A proline sits in an exposed loop of cytochrome c from Polaribacter, just after an isoleucine and a tyrosine. Together with the leucines and valine of a neighboring helix, it offered a nonpolar patch, edged with polar side chains, to a 64-residue minibinder.

Target sequence: MNNYFKIIKKYVLFFIVLSLTSCLTNVEDEVEIDPCLDITFSVSVKPIIDAHCVQCHGNGGIYPNLTSYNLISLVAGKIKSEVVSREMPKEESLTQDQIDAIVCWVDSGALNN

Starting binder: PRIEVDLDNRVVEILNDDGRALLAFEIDKDDELHPYPGKAPGVSPEFIDEMHEQAAAAVRAALN

Nothing was measured in a lab: all structures and outcomes here are computed predictions. Each candidate carried substitutions in the best binder so far, called the parent, and was compared with it.

At the start, the binder's Tyr36 lay against the target's Pro64, Asn65, Leu71, Leu74 and Val75. The binder's Asn9, Glu13 and Glu26 made hydrogen bonds around this patch.

The first candidate changed alanine 21 to leucine and glycine 38 to alanine, and it ranked worse. In the parent, Ala21 rested on the target's Asn70 and Leu74, while Gly38 grazed Leu74 and Val75. No reliable complex was predicted afterward. Either larger residue may have crowded the target helix.

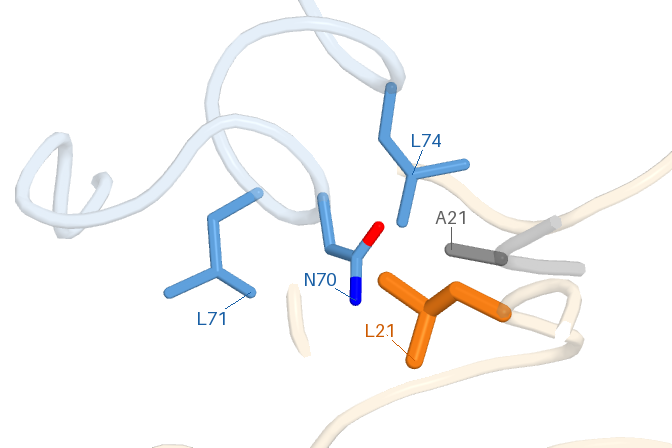
Alanine 21 to leucine near the target's Asn70, Leu71 and Leu74, with the old side chain gray, the new one orange and target residues blue. These views use one predicted model apiece and draw its polar contacts as dashes; the text follows the consensus of the predictions, so the two can differ.

Glutamate 26 to phenylalanine, with alanine 55 to serine, improved predicted binding. On the binder's third strand, Glu26 had hydrogen bonded to the backbone of the target's Asn65, whereas Phe26 lay against Pro64. Aromatic rings stack well on proline, which makes this the likelier cause, since helical position 55 made no lasting contact either way. Both substitutions were kept.

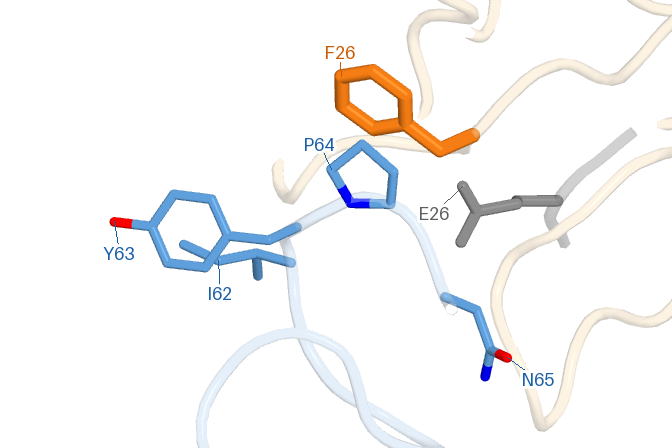
Glutamate 26 to phenylalanine beside the target's Ile62, Tyr63, Pro64 and Asn65.

Next came aspartate 28 to asparagine and lysine 39 to threonine, which ranked better. Asn28 only brushed the target's Ile62, and position 39 stayed at the fringe of Leu74. Elsewhere, the binder's Arg10 gained contact with the target's Gly60 and a hydrogen bond to the Gly61 backbone, and Phe26 reached Tyr63. Removing two peripheral charges may have let the binder settle against the loop. This became the parent.

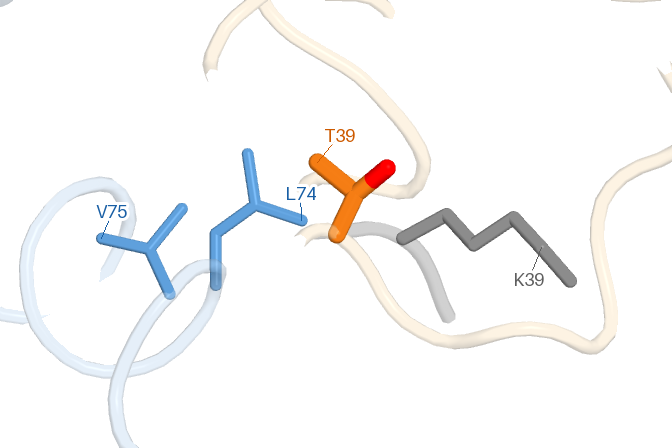
Lysine 39 to threonine near the target's Leu74 and Val75.

Changing phenylalanine 26 to asparagine, asparagine 28 to aspartate and threonine 39 to lysine was predicted to destabilize the complex greatly. Asn26 lost the ring's hold on the target's Tyr63 and Pro64, and the binder's Arg10 lost its loop contacts. The other two substitutions merely undid the previous, more modest gain, so losing the ring probably added to the damage.

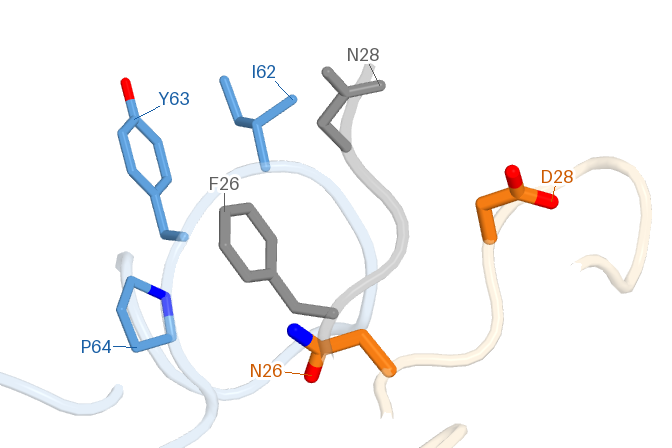
Phenylalanine 26 to asparagine and asparagine 28 to aspartate, with the target's Ile62, Tyr63 and Pro64.

A candidate with alanine 21 to serine, tyrosine 36 to histidine and alanine 40 to methionine ranked far worse. Ser21 added a hydrogen bond to the target's Asn70, Met40 stayed peripheral, and His36 retained most of the tyrosine's contacts, though not its packing against Asn65. The binder's Arg10 lost its bond to the target's Gly61. These shifts hardly explain so large a drop, but histidine may be too polar for the patch.

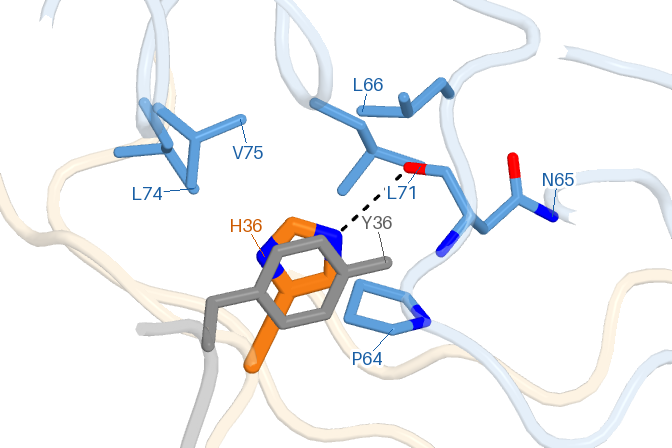
Tyrosine 36 to histidine among the target's Pro64, Asn65, Leu71 and Val75.

With glycine 38 to aspartate and alanine 40 to histidine, predicted binding was essentially unchanged. Asp38 leaned on the target's Val75, which the glycine had only skimmed, and His40 remained at the edge of Leu74. This binder loop apparently had room for larger side chains but gained little from these. The parent stayed.

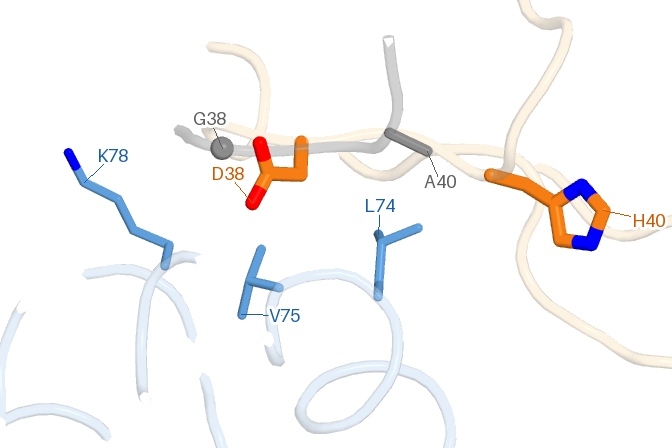
Glycine 38 to aspartate and alanine 40 to histidine near the target's Leu74, Val75 and Lys78.

Phenylalanine 26 to glutamine, lysine 29 to aspartate and threonine 39 to tyrosine gave what was expected to be a weaker binder. Gln26 still touched the target's Pro64 and hydrogen bonded to the backbone of Tyr63 and Asn65, but no longer packed against Tyr63. Asp29 gave up the lysine's contact with the target's Ile62, and Tyr39 stayed marginal. The new bonds seemingly could not repay the lost nonpolar contact.

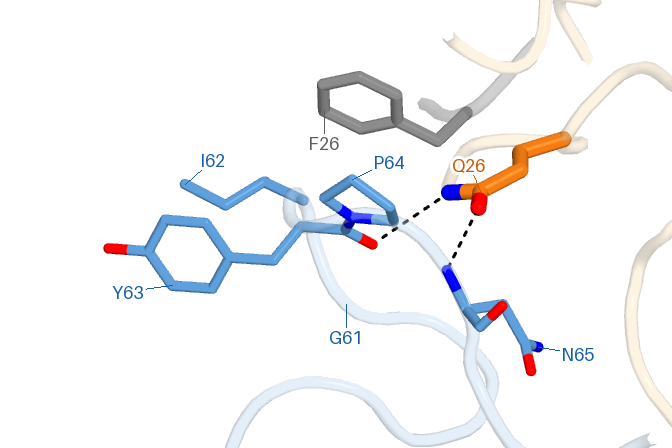
Phenylalanine 26 to glutamine along the target loop from Gly61 to Asn65.

Tyrosine 36 to histidine, now paired with proline 37 to phenylalanine, was expected to hurt badly. No dependable binding arrangement emerged. Tyr36 had covered the nonpolar patch, with Pro37 lightly touching the target's Pro64, Val75 and Lys78. Besides making position 36 more polar, the pair removed a proline that may have held the binder's loop in shape.

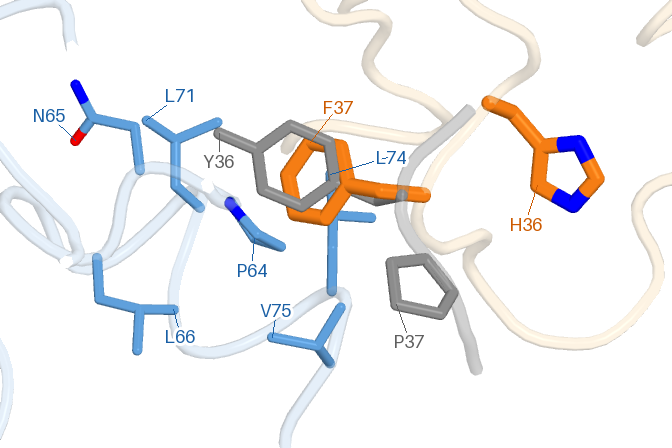
Proline 37 to phenylalanine and tyrosine 36 to histidine, facing the target's Pro64, Leu71, Leu74 and Val75.

Another candidate combined asparagine 9 to leucine, alanine 21 to serine and alanine 24 to valine, and ranked much worse. Asn9 had rested on the target's Asn59, Ala21 on Asn70, and Ala24 just within reach of Leu71 and Leu74. The new binder could not be placed with confidence. Leucine may suit the polar surroundings of position 9 poorly, though any of the three could be responsible.

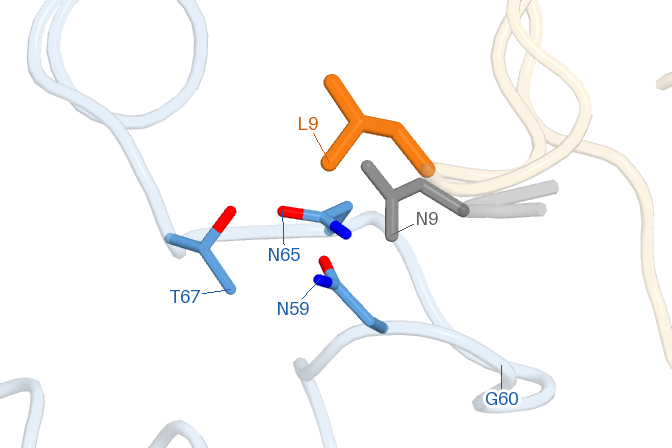
Asparagine 9 to leucine near the target's Asn59, Gly60, Asn65 and Thr67.

Predicted binding fell sharply with phenylalanine 26 to tyrosine and proline 37 to methionine. The complex became too uncertain to read contacts from. Tyrosine keeps the ring that lay on the target's Tyr63 and Pro64, so either its added hydroxyl fitted badly or the binder's loop suffered without its proline, or both.

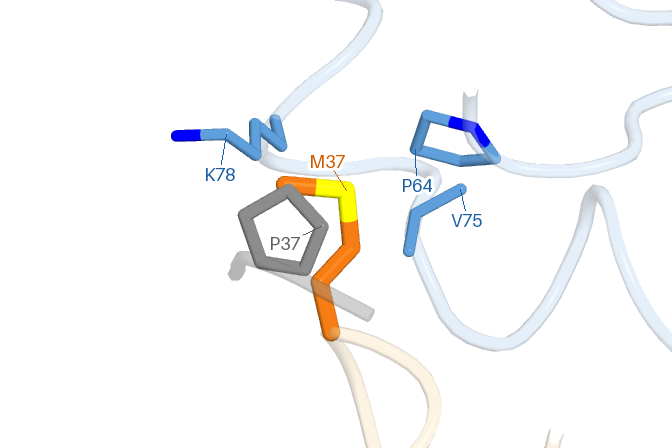
Proline 37 to methionine near the target's Pro64, Val75 and Lys78.

Asparagine 9 to glutamine, leucine 23 to methionine and tyrosine 36 to methionine were together predicted to stabilize the complex. Where Asn9 had touched the target's Asn59, the longer Gln9 hydrogen bonded to Thr67 and Ser68, and through its own backbone to Asn65. Met36 lost the tyrosine's contacts with Asn65 but still covered Pro64, Leu71 and Val75, while position 23 remained barely involved. The binder's Lys29 also formed a backbone-to-backbone bond with the target's Gly60. A richer polar network beside an intact nonpolar core may explain the gain, and all three were carried forward.

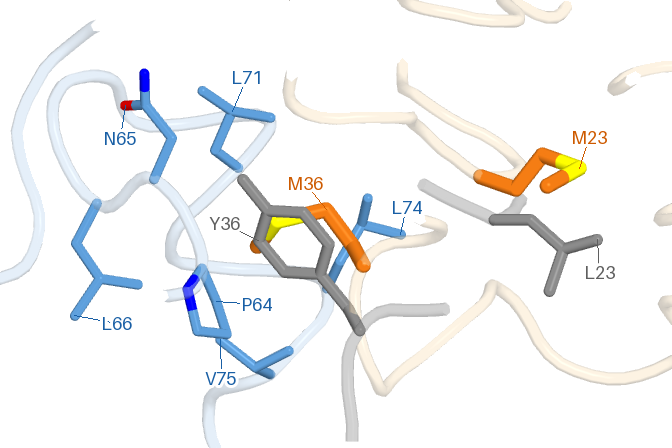
Tyrosine 36 to methionine and leucine 23 to methionine, with the target's Pro64, Leu71, Leu74 and Val75.

Arginine 10 to glutamine with alanine 40 to aspartate ranked far worse and gave no trustworthy complex. Arg10, on the binder's second strand, had lain against the target's Gly60, and Ala40 near Leu74. The shorter glutamine may have covered the loop less well, or the aspartate may have put a charge too near the leucine.

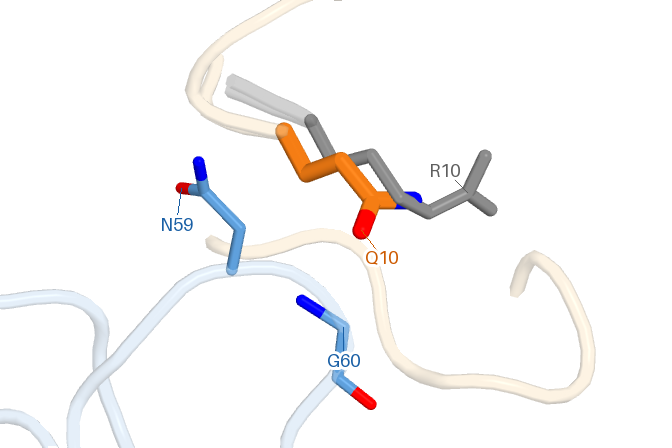
Arginine 10 to glutamine beside the target's Asn59 and Gly60.

Glutamate 13 to lysine and phenylalanine 26 to glutamate produced a much weaker binder, by prediction. Its placement was uncertain. Glu13 had accepted a hydrogen bond from the target's Asn70, which a lysine side chain cannot do, and Glu26 put a charge where the ring had covered Tyr63 and Pro64.

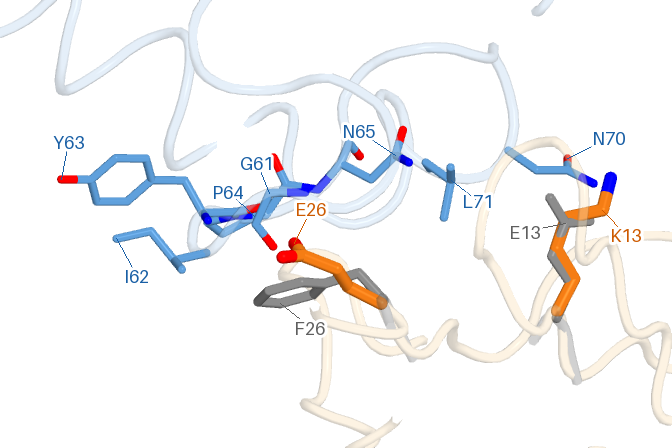
Phenylalanine 26 to glutamate and glutamate 13 to lysine, overlaid on the parent's pose, with the target's Tyr63, Pro64 and Asn70.

Arginine 2 to lysine, glutamine 9 to asparagine and threonine 39 to lysine greatly reduced predicted binding. No convincing interface remained. Of the three original residues, only Gln9 had made firm contact, and the shorter asparagine probably could not reach the target's Thr67 and Ser68. Lys39 may have contributed too.

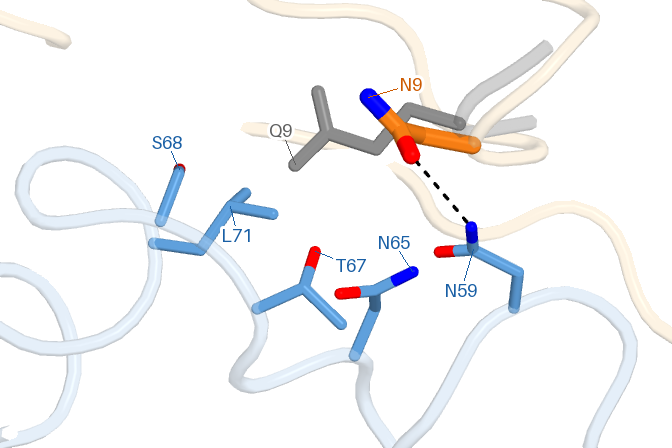
Glutamine 9 to asparagine near the target's Asn65, Thr67 and Ser68.

The candidate bearing aspartate 8 to leucine, glutamate 13 to proline and phenylalanine 26 to isoleucine ranked far below the parent. It found no well-defined position on the target. Asp8 had bonded through its backbone to the target's Asn59, Glu13 to Asn70, and Phe26 had covered Pro64. Proline tends to disrupt strands, and isoleucine lacks a flat face, so several causes are plausible.

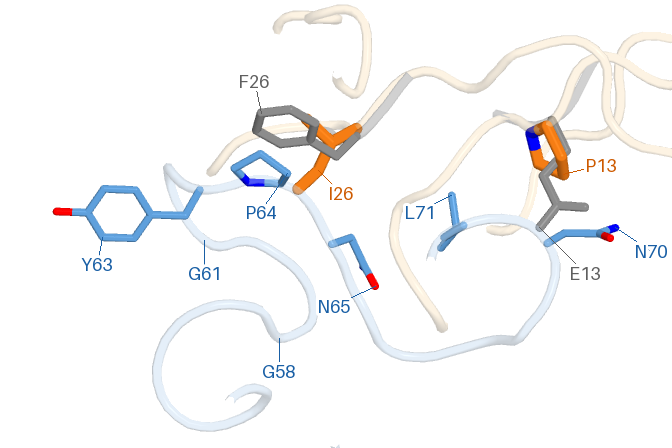
Phenylalanine 26 to isoleucine and glutamate 13 to proline, overlaid on the parent's pose, with the target's Tyr63, Pro64 and Asn70.

Glutamine 9 to glutamate, glutamate 13 to alanine and lysine 29 to arginine were expected to hurt severely. The prediction settled on no clear complex. Glutamate lacks the amide donor that Gln9 could offer the target's Thr67 and Ser68, and alanine cannot replace the bond to Asn70. Lys29 had bound the target's Gly60 through its backbone, making arginine a less obvious suspect.

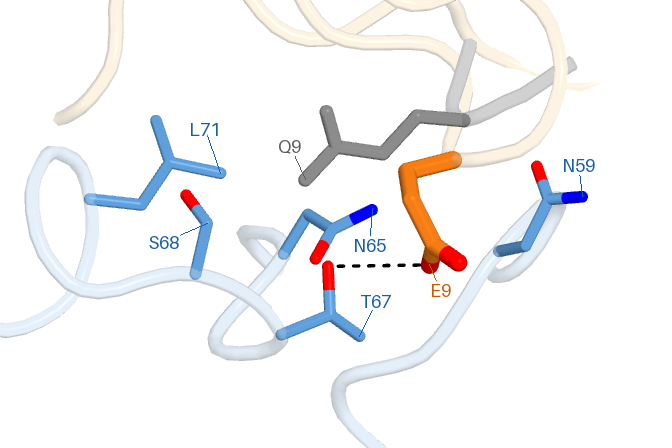
Glutamine 9 to glutamate near the target's Asn65, Thr67 and Ser68.

The best design was the candidate that introduced Gln9, Met23 and Met36, on top of the inherited Phe26, Asn28, Thr39 and Ser55. It ranked far better than the start, with a confidently predicted interface.

Final binder: PRIEVDLDQRVVEILNDDGRALMAFFINKDDELHPMPGTAPGVSPEFIDEMHEQSAAAVRAALN

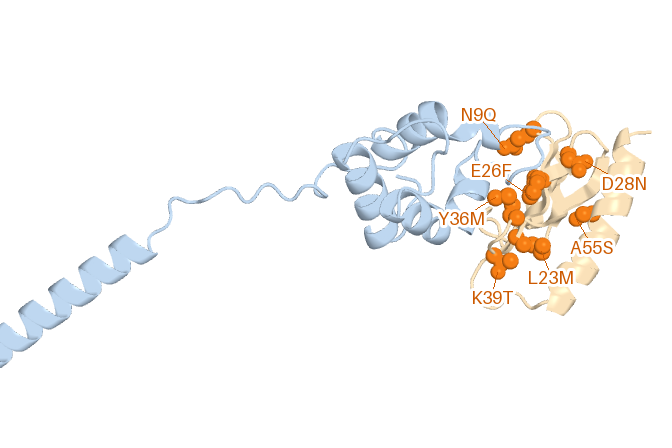
The whole final complex, with the target pale blue, the binder pale orange and side chains that differ from the start as orange spheres.

For this target, the predictions favor nonpolar cover around Pro64: phenylalanine at binder position 26 against the target's Tyr63 and Pro64, and methionine or tyrosine at 36 against Pro64, Leu71 and Val75. The binder's Val11, Ala21 and Pro37 extend that cover along the target helix. At the rim, they favor glutamine at 9 for the target's Thr67 and Ser68, glutamate at 13 for Asn70, and arginine at 10 against Gly60, with backbone bonds from positions 8 and 29 to the same loop.

Because substitutions came in groups, the cautions are inferences. The predictions argue against polar residues at 26, and even tyrosine or isoleucine there appeared only in poorer candidates. They also discourage histidine at 36 and replacing the binder's Gln9, Glu13, Ala21 or Pro37. An extra hydrogen bond did not by itself signal a better design, and the best one paired its polar contacts with a well-covered nonpolar patch.